# Nanobody variants against electron transfer flavoprotein subunit beta

The target was electron transfer flavoprotein subunit beta, possibly a single domain of it.

Target sequence: MSEKFIVMTYRKNRGNLVPGEMRQASNPISAERIAGAMAPRFAGVAAYAVQVDEETGDMTEPRLLARHGEIADLLAA

The starting binder was a 123-residue nanobody (VHH).

Starting sequence: QVQLVESGGGLAKPGGSLRLSCVATGTIFEGSLMGWYRQAPGKDRELVAEILSPSDPYYADSVKGRFTISRDDAKNAVYLQMSDLKSEDTAVYYCNIQDIGEPGSFGGDDGYWGQGTRVTVSS

A model of the two together, with the target as the first chain:
């Protein structure tokens, strides 16, 4: 397991909130700042810290670092 | 593809100054987050400073008031003016550009990195 920092965008599609693109940031401070910078261009943007299983690629234990606008649960399972 | 070229490192005395430069070859999407990281021997790489726009810099506490980050978007360049240098500033300094306009991918692509420029501060 290793900790990774990600930024997830959210957009509306026919009135429904859907996830857009996801990207990795180099540290939690950058993740928060990237999310803030992207916020005007999307319905929502969130920065998370997540645990990644290096063998499977599975992400677990999301921790919200920053939220802008409308976001959804990162892991629905 | 984008390649980053750092320059300006070298030897300085305590209290001295150096100016680091980083120029990207290639196309950077609008809205890049540009920054400087450093890694001393035996330590983890740490964020030193980063900048989204001329009015939105960030500095690590250890360098506030001593270092100034700036950018020139016409040249795809980011600079670090280091003043009042201390021995603890000795490290390899890396330029990083996180292109927030480009569609990103999960799995190890945290932007573009330079190869580093060495800064040594010795009494």
């Amino acid at each position: 397991m290793s900790e990774k920092f990600i930024v997830m965008t959210y957009r509306k599609n026919r009135g429904n909130l859907v996830p857009g693109e996801m990207r990795q940031a180099s540290n939690p401070i950058s993740a928060e700042r990237i999310a803030g910078a992207m916020a005007p261009r999307f319905a929502g943007v969130a920065a998370y810290a997540v645990q990644v299983d290096e063998e499977t690629g599975d992400m677990t234990e999301p921790r919200l670092l920053a939220r802008h606008g409308e976001i959804a649960d990162l892991l629905a399972a | 593809q984008v390649q980053l070229v750092e320059s300006g490192g070298g030897l300085a005395k305590p209290g001295g100054s150096l100016r680091l430069s980083c120029v990207a070859t290639g196309t950077i999407f609008e809205g890049s987050l540009m920054g400087w990281y450093r890694q001393a021997p035996g330590k983890d790489r740490e964020l030193v400073a980063e900048i989204l726009s001329p009015s939105d810099p960030y500095y690590a506490d250890s360098v506030k008031g001593r270092f100034t980050i700036s950018r020139d978007d016409a040249k795809n360049a980011v600079y670090l003016q280091m003043s009042d240098l201390k021995s603890e500033d000795t490290a390899v300094y890396y330029c990083n550009i996180q292109d927030i306009g480009e569609p990103g991918s999960f799995g190890g692509d945290d932007g573009y990195w330079g190869q580093g420029t060495r800064v040594t501060v010795s009494s």

The site comprised a helical face running from target I29 to R41, the strand E21 to A25, the loop between them, and neighboring strand residues including K4, V52 and M59. Numbering is sequential along each chain and follows no antibody scheme. All structures and binding outcomes described here were computed, not measured. Every replacement was in the binder, and each variant was built on and compared with the best design so far.

## E50R + P103R + F106P + D109T

These replacements fell in CDR2 (E50) and CDR3. The starting design had no reliable placement on the target, so the old residues had no assignable contacts. The combination produced weaker predicted binding. Its placement was also uncertain, leaving no structural explanation, and it was dropped.

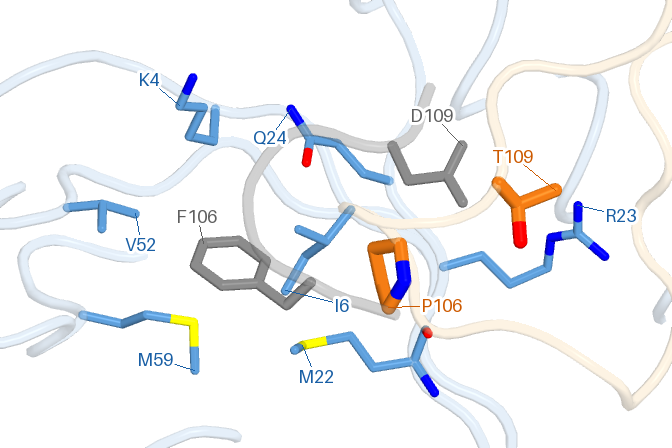
F106P and D109T are shown near target K4, M22 and Q24, with old side chains gray, new ones orange and target residues blue. The close-ups each come from a single predicted structure, whose polar contacts are dashed; the text follows the consensus of the predictions, so the two can differ.

## Y58Q + Q98I + G107S

Y58 in CDR2 and Q98 and G107 in CDR3 had no known partners. In this variant, the binder's modelled hold on the target was weaker. No dependable complex emerged to explain why, and the starting design was retained.

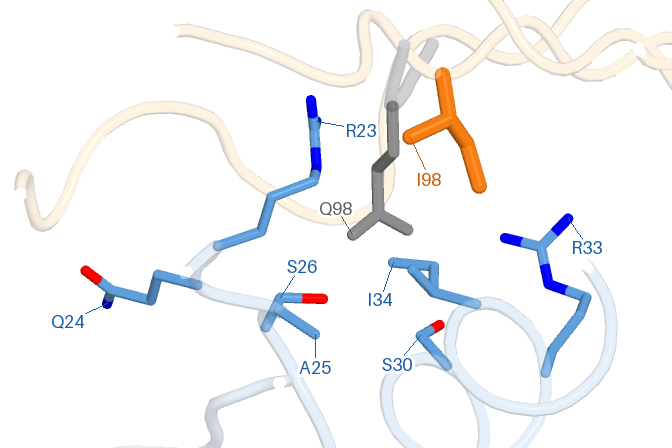
Q98I is shown near target A25, S26, S30 and I34.

## L52D + P57D + I100W

Two nonpolar CDR2 residues became acidic and I100 in CDR3 became bulkier; none had defined contacts. The set was evaluated for its predicted effect on binding, and the call was unfavorable. The binding mode remained unresolved, and the set was discarded.

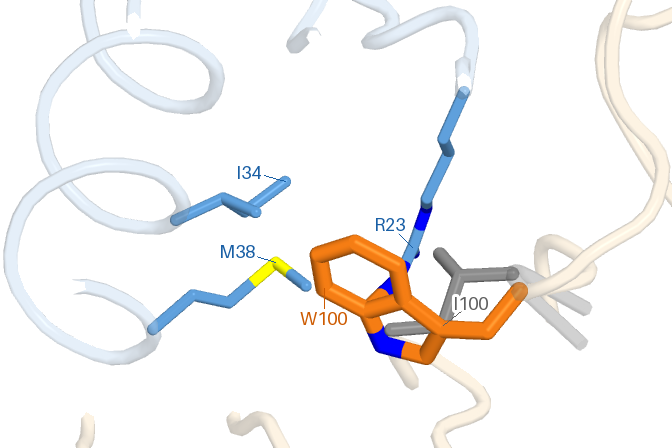
I100W is shown near target R23, I34 and M38, with the old binder overlaid on the new pose.

## E50Y + D56Q + G107T + D110E

These replacements removed two CDR2 charges and enlarged two CDR3 residues, all without established partners. By prediction, they were likely a setback. The model again offered no trustworthy contacts, and the starting design stayed.

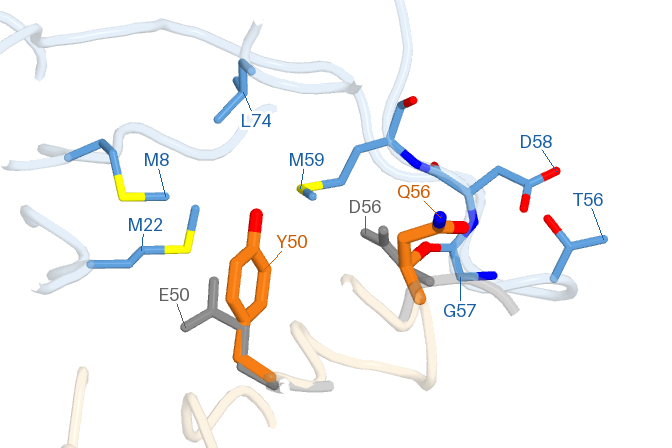
E50Y and D56Q are shown near target M22, T56, D58 and M59, with the old binder overlaid on the new pose.

## E102K + F106I + G108D

All three positions lay in CDR3 and had no assigned contacts. Together, the replacements favored predicted binding, and the variant became the best design so far.

A defined interface appeared. I106 nestled against target K4, M22, V52 and M59, K102 formed a backbone hydrogen bond to target R23, and D108 grazed target Q24. A branched aliphatic side chain plausibly suited the largely nonpolar patch, although its effect was not isolated.

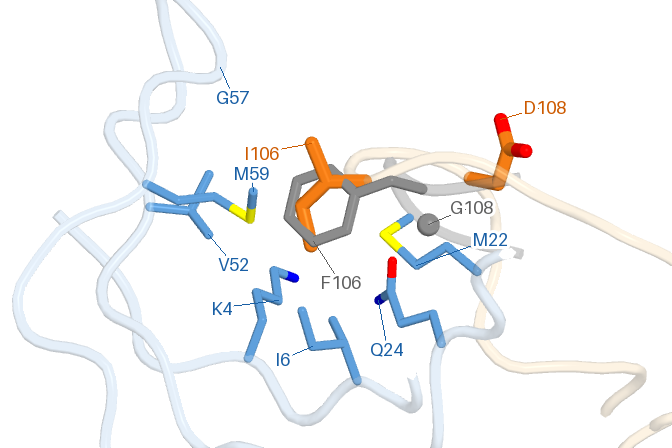
F106I and G108D are shown near target K4, M22, Q24, V52 and M59.

## G101I + I106L

In CDR3, G101 had brushed target R23, and I106 had occupied the patch around target M22. The pair produced weaker predicted binding and was dropped. The binder could no longer be placed reliably. Leucine branches farther from the backbone than isoleucine and may have fitted less well, or isoleucine may have constrained the loop at 101.

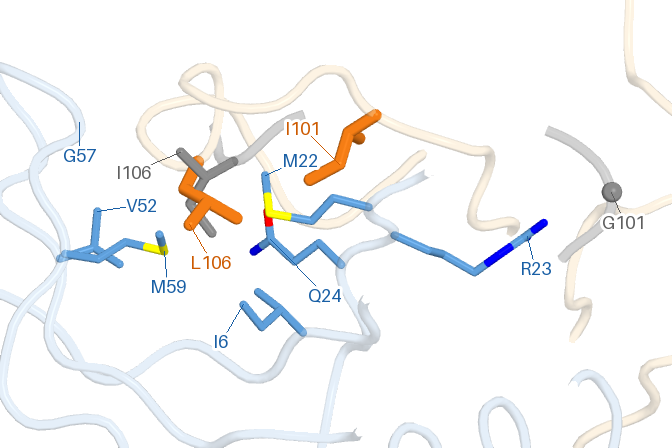
I106L and G101I are shown near target M22, R23, V52 and M59.

## G104Y + D108E + D110S

In CDR3, G104 had shared a main-chain hydrogen bond with target M22, D108 had grazed target Q24, and D110 had rested against target Q24 and S26. In this variant, the predicted hold was essentially unchanged, so the best design so far stayed.

Y104 kept the bond and lay against target M22, R23, Q24 and M59. S110 added contact with target A25 and a hydrogen bond to target S26, while E108 remained peripheral. These gains may have been offset by lost hydrogen bonds from framework Y37 to target S26 and S30, and from K102 to target R23.

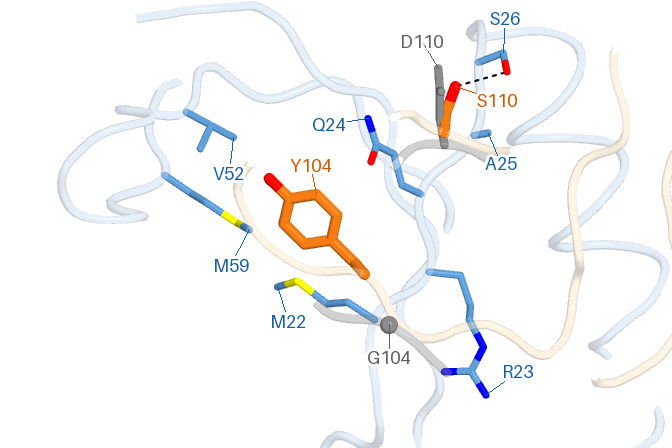
D110S and G104Y are shown near target M22, R23, Q24 and S26.

## P57D + I100D + D110S

P57 in CDR2 had brushed target R33. I100 had contacted target I34 and made a backbone hydrogen bond to target R23, and D110 had met target Q24 and S26. The predicted effect was strongly unfavorable, and the variant was discarded.

No reliable complex remained. Since D110S had been tolerated in the preceding combination, the new aspartates were likelier causes, particularly a charge beside nonpolar target I34.

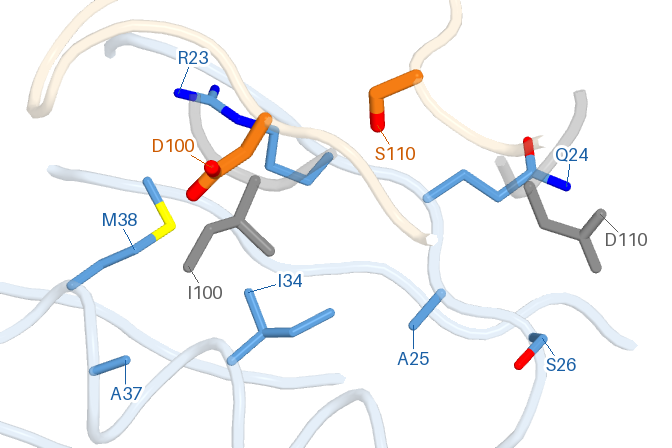
I100D and D110S are shown near target R23, S26 and I34, with the variant overlaid on the earlier pose.

## Q98I + G101L + G104V + D110P

Q98 had hydrogen-bonded to target S26 and S30 and touched target I34. G101 had grazed target R23, G104 had bonded to the main chain of target M22, and D110 had met target Q24 and S26. These CDR3 replacements were a predicted improvement and were carried forward.

I98 traded the hydrogen bonds for packing against target A25 and I34. L101 reached target R41 and made a backbone bond to target R23. V104 kept the main-chain bond while contacting target R23 and Q24, and P110 covered target Q24 to S26. Added nonpolar contact and a stiffer loop probably outweighed the losses, which included the backbone bond from G107 to target Q24. Q98I had earlier belonged to a weaker variant, so context apparently mattered.

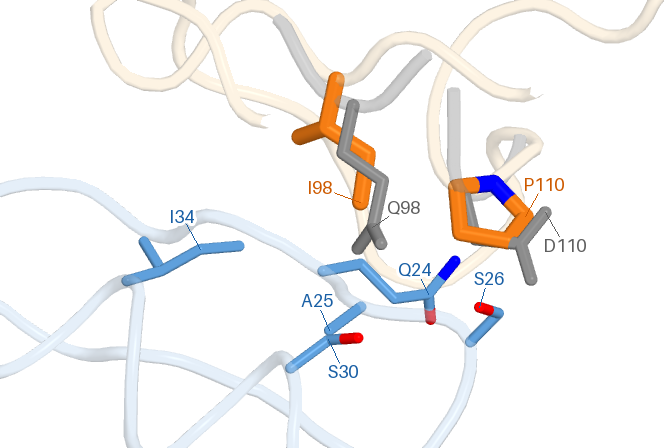
Q98I and D110P are shown near target Q24, A25, S26 and I34.

## L52I + S105T

L52 in CDR2 had lain against target R33 and A37, and S105 in CDR3 had only skimmed target M22. The pair strongly favored predicted binding and was adopted.

I52 kept the same partners, and T105 lightly touched target M22 and Q24. Elsewhere, I106 reached target I6, G107 regained its bond to target Q24, and D108 formed a salt bridge with target K4. Contacts from binder L47 to target I29 and binder I98 to target A25 were lost, as was the bond from L101 to target R23. The two beta-branched residues may have steadied their loops, since their own contacts hardly explained so large a gain.

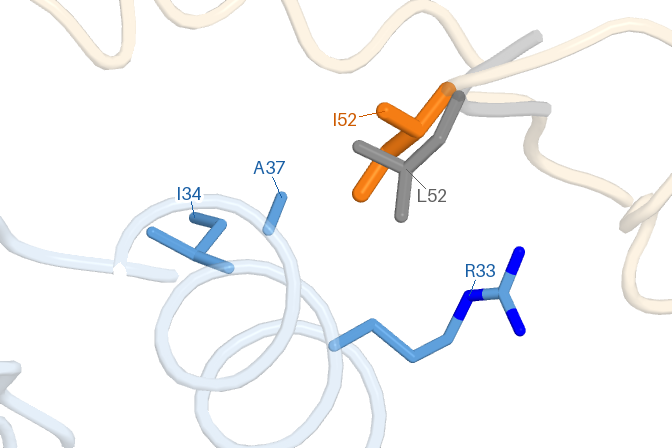
L52I is shown near target R33, I34 and A37.

## L33V + D99G

Binder L33 in CDR1 had pressed against target S30 and I34, and D99 in CDR3 had grazed target R23. The pair produced much weaker predicted binding and was dropped. The pose became uncertain. Valine may have been too short to reach the helix, or glycine may have loosened CDR3.

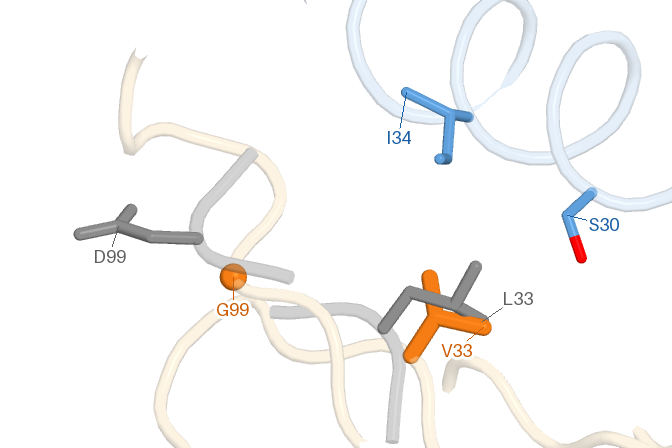
L33V and D99G are shown near target S30 and I34.

## D56Q + I100L + G107S

D56 in CDR2 had formed a salt bridge and a backbone hydrogen bond with target R33. I100 had contacted target I34, and I100 and G107 had made backbone bonds to target R23 and Q24, respectively. In this variant, the predicted hold was stronger, and all three replacements were kept.

Q56 retained only the backbone bond, L100 preserved the isoleucine's contacts, and S107 merely brushed target K4 and Q24. Binder Y37 gained a hydrogen bond to target S26, L47 regained target I29, and I52 reached target I34. I106 lost target I6, and D108 lost its salt bridge. Better seating on the helix may have accounted for the gain, with neither lost salt bridge apparently essential.

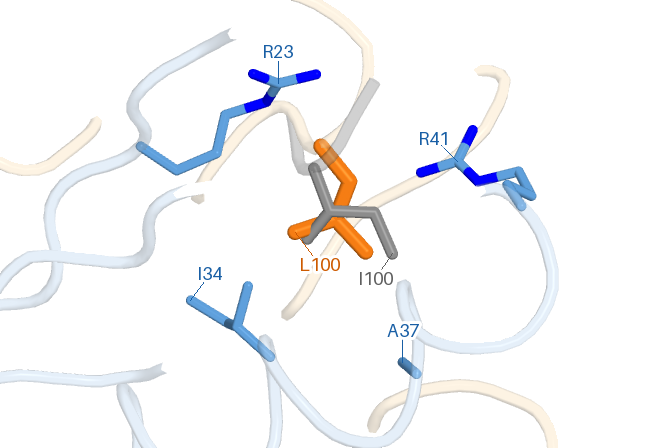
I100L is shown near target R23, I34, A37 and R41.

## S53G + T105V

S53 in CDR2 had skimmed target A37, and T105 had made a backbone hydrogen bond to target Q24. The call on predicted binding was strongly unfavorable, and the pair was rejected.

G53 had no persistent contact, and V105 only grazed target M22 and Q24. I106 and S107 gained contacts with target Q24, and the salt bridge from D108 to target K4 returned. However, binder L33 and Y37 lost their contacts with target S30, and I98 lost target A25. Removing the two hydroxyl-bearing side chains may have shifted the binder on the helix.

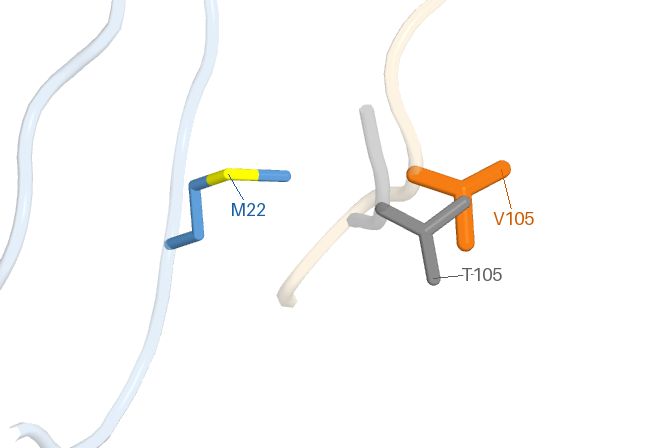
T105V is shown near target M22.

## L100Q + I106W

L100 had contacted target I34 and bonded to target R23. I106 had filled the patch around target M22, with backbone bonds to target K4 and Q24. The pair was likely a major setback in predicted binding and was dropped. No dependable pose survived. Glutamine was probably too polar for its nonpolar neighbor, tryptophan too large for the patch, or both.

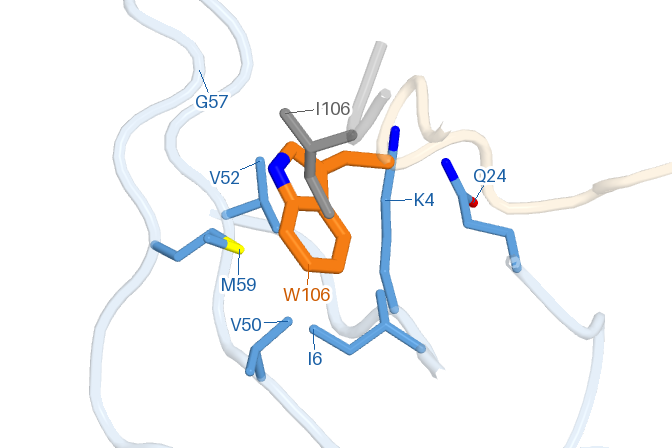
I106W is shown near target K4, I6, V52 and M59, with the variant overlaid on the earlier pose.

## Y58D + T105N

Y58 had lain against target I29 and R33, and T105 had bonded to target Q24. The replacements strongly disfavored predicted binding and were not kept. The placement became unreliable. Aspartate could in principle pair with arginine, but probably could not replace the ring's broad contact; asparagine may also have altered CDR3.

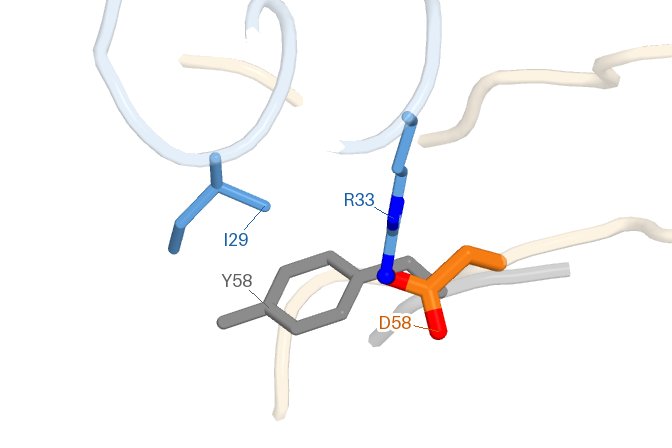
Y58D is shown near target I29 and R33.

## E50W + Y58L + P110H

E50 had lain against target S30 and R33, forming a hydrogen bond and a salt bridge, respectively. Y58 had contacted target I29 and R33, and P110 had covered target Q24 to S26. The set produced far weaker predicted binding and was discarded. No pose was well defined. Tryptophan could not supply the salt bridge, a plausible cause, though the other replacements may have contributed.

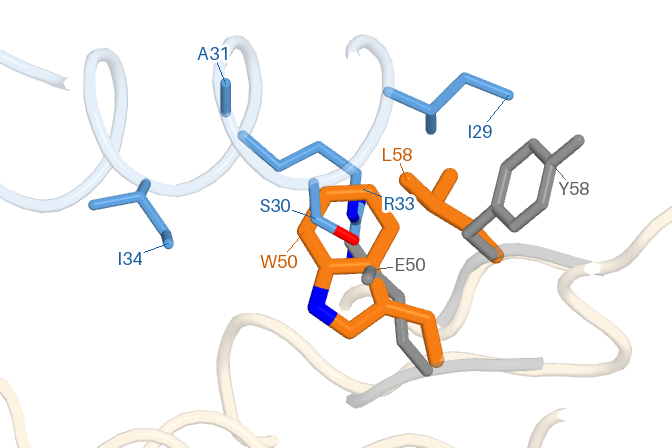
E50W and Y58L are shown near target I29, S30 and R33, with the variant overlaid on the earlier pose.

## L33Y + L100G + T105N

Binder L33 had contacted target S30 and I34, L100 target R23 and I34, and T105 target Q24. In this variant, the modelled hold was far weaker, so the best design so far stayed. The complex was unresolved. Tyrosine may have crowded the helix while glycine left a gap beside it, and T105N again remained suspect.

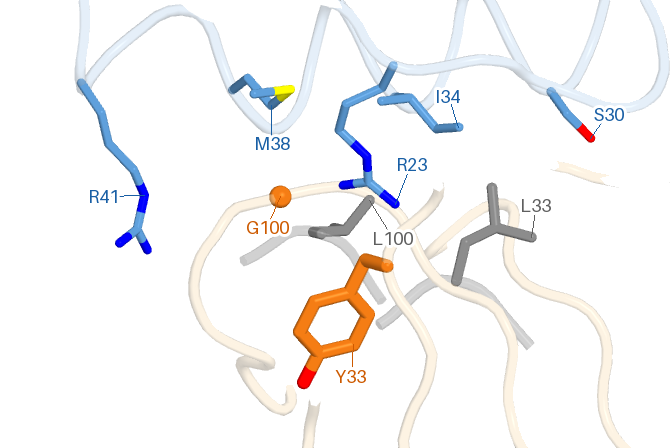
L100G and L33Y are shown near target R23, S30 and I34.

## L33M + L101F + P103T

Binder L33 had contacted target S30 and I34. In CDR3, L101 had grazed target R23 and R41, and P103 had rested against target E21 and R23. The predicted effect was strongly unfavorable, and the set was dropped.

M33 kept the leucine's partners and F101 lay against target R41, but T103 retained only target E21. I106 lost its backbone bonds to target K4 and Q24, suggesting that CDR3 had shifted, perhaps for lack of proline's rigidity.

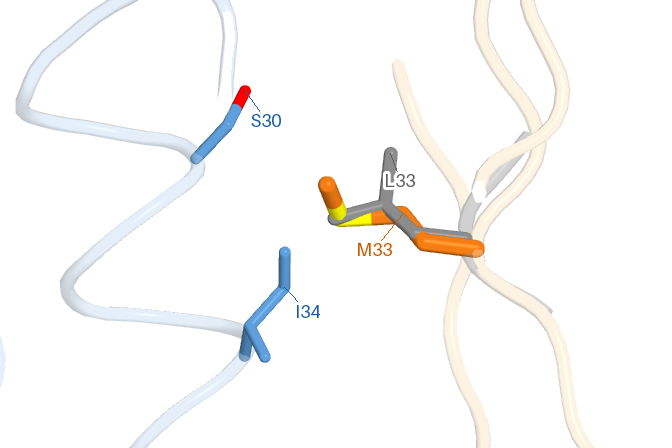
L33M is shown near target S30 and I34.

## Final design and requirements of the site

The best design overall was the D56Q + I100L + G107S variant, which also carried E102K + F106I + G108D, Q98I + G101L + G104V + D110P and L52I + S105T. Its interface was confidently modelled, and its predicted binding was far better than that of the starting design.

Final sequence: QVQLVESGGGLAKPGGSLRLSCVATGTIFEGSLMGWYRQAPGKDRELVAEIISPSQPYYADSVKGRFTISRDDAKNAVYLQMSDLKSEDTAVYYCNIIDLLKPVTISDDPGYWGQGTRVTVSS

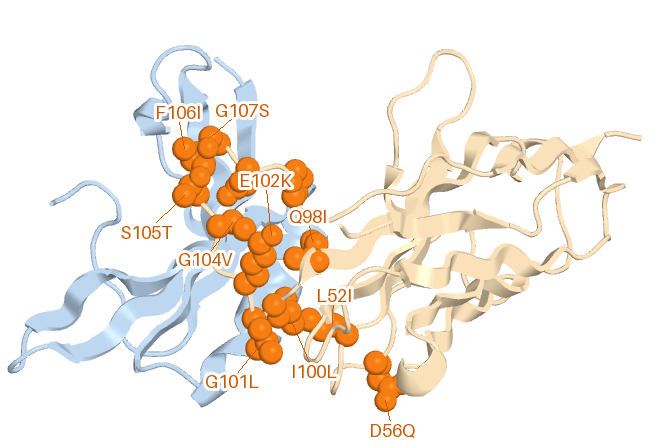
The final complex is shown with the target pale blue, the binder pale orange and side chains differing from the start as orange spheres.

The predictions favored a binder that engaged both the helix and the adjacent strands, although grouped replacements left individual preferences as inferences. On the helix, medium-sized aliphatic residues, binder L33, I52, I98 and L100, surrounded target I34. Acidic E50 paired with target R33 and S30, and aromatic Y58 covered target I29 and R33. From the framework, Y37 hydrogen-bonded to target S26, N27 and S30, L47 met target I29, and W113 met target S26.

Along the strands, the predictions favored CDR3 backbone hydrogen bonds to target K4, M22, R23 and Q24, with beta-branched V104, T105 and I106 flanked by prolines at 103 and 110. Isoleucine at 106 suited the patch formed by target K4, M22, V52 and M59.

Changes to avoid, judging from the variants predicted to be weaker, included polar, tiny or bulky residues at binder position 100, departures from L33, T105 or I106, loss of the acid at 50 or the ring at 58, and new glycines in the loops. Extra contacts or salt bridges did not by themselves improve predicted binding when contacts elsewhere were lost.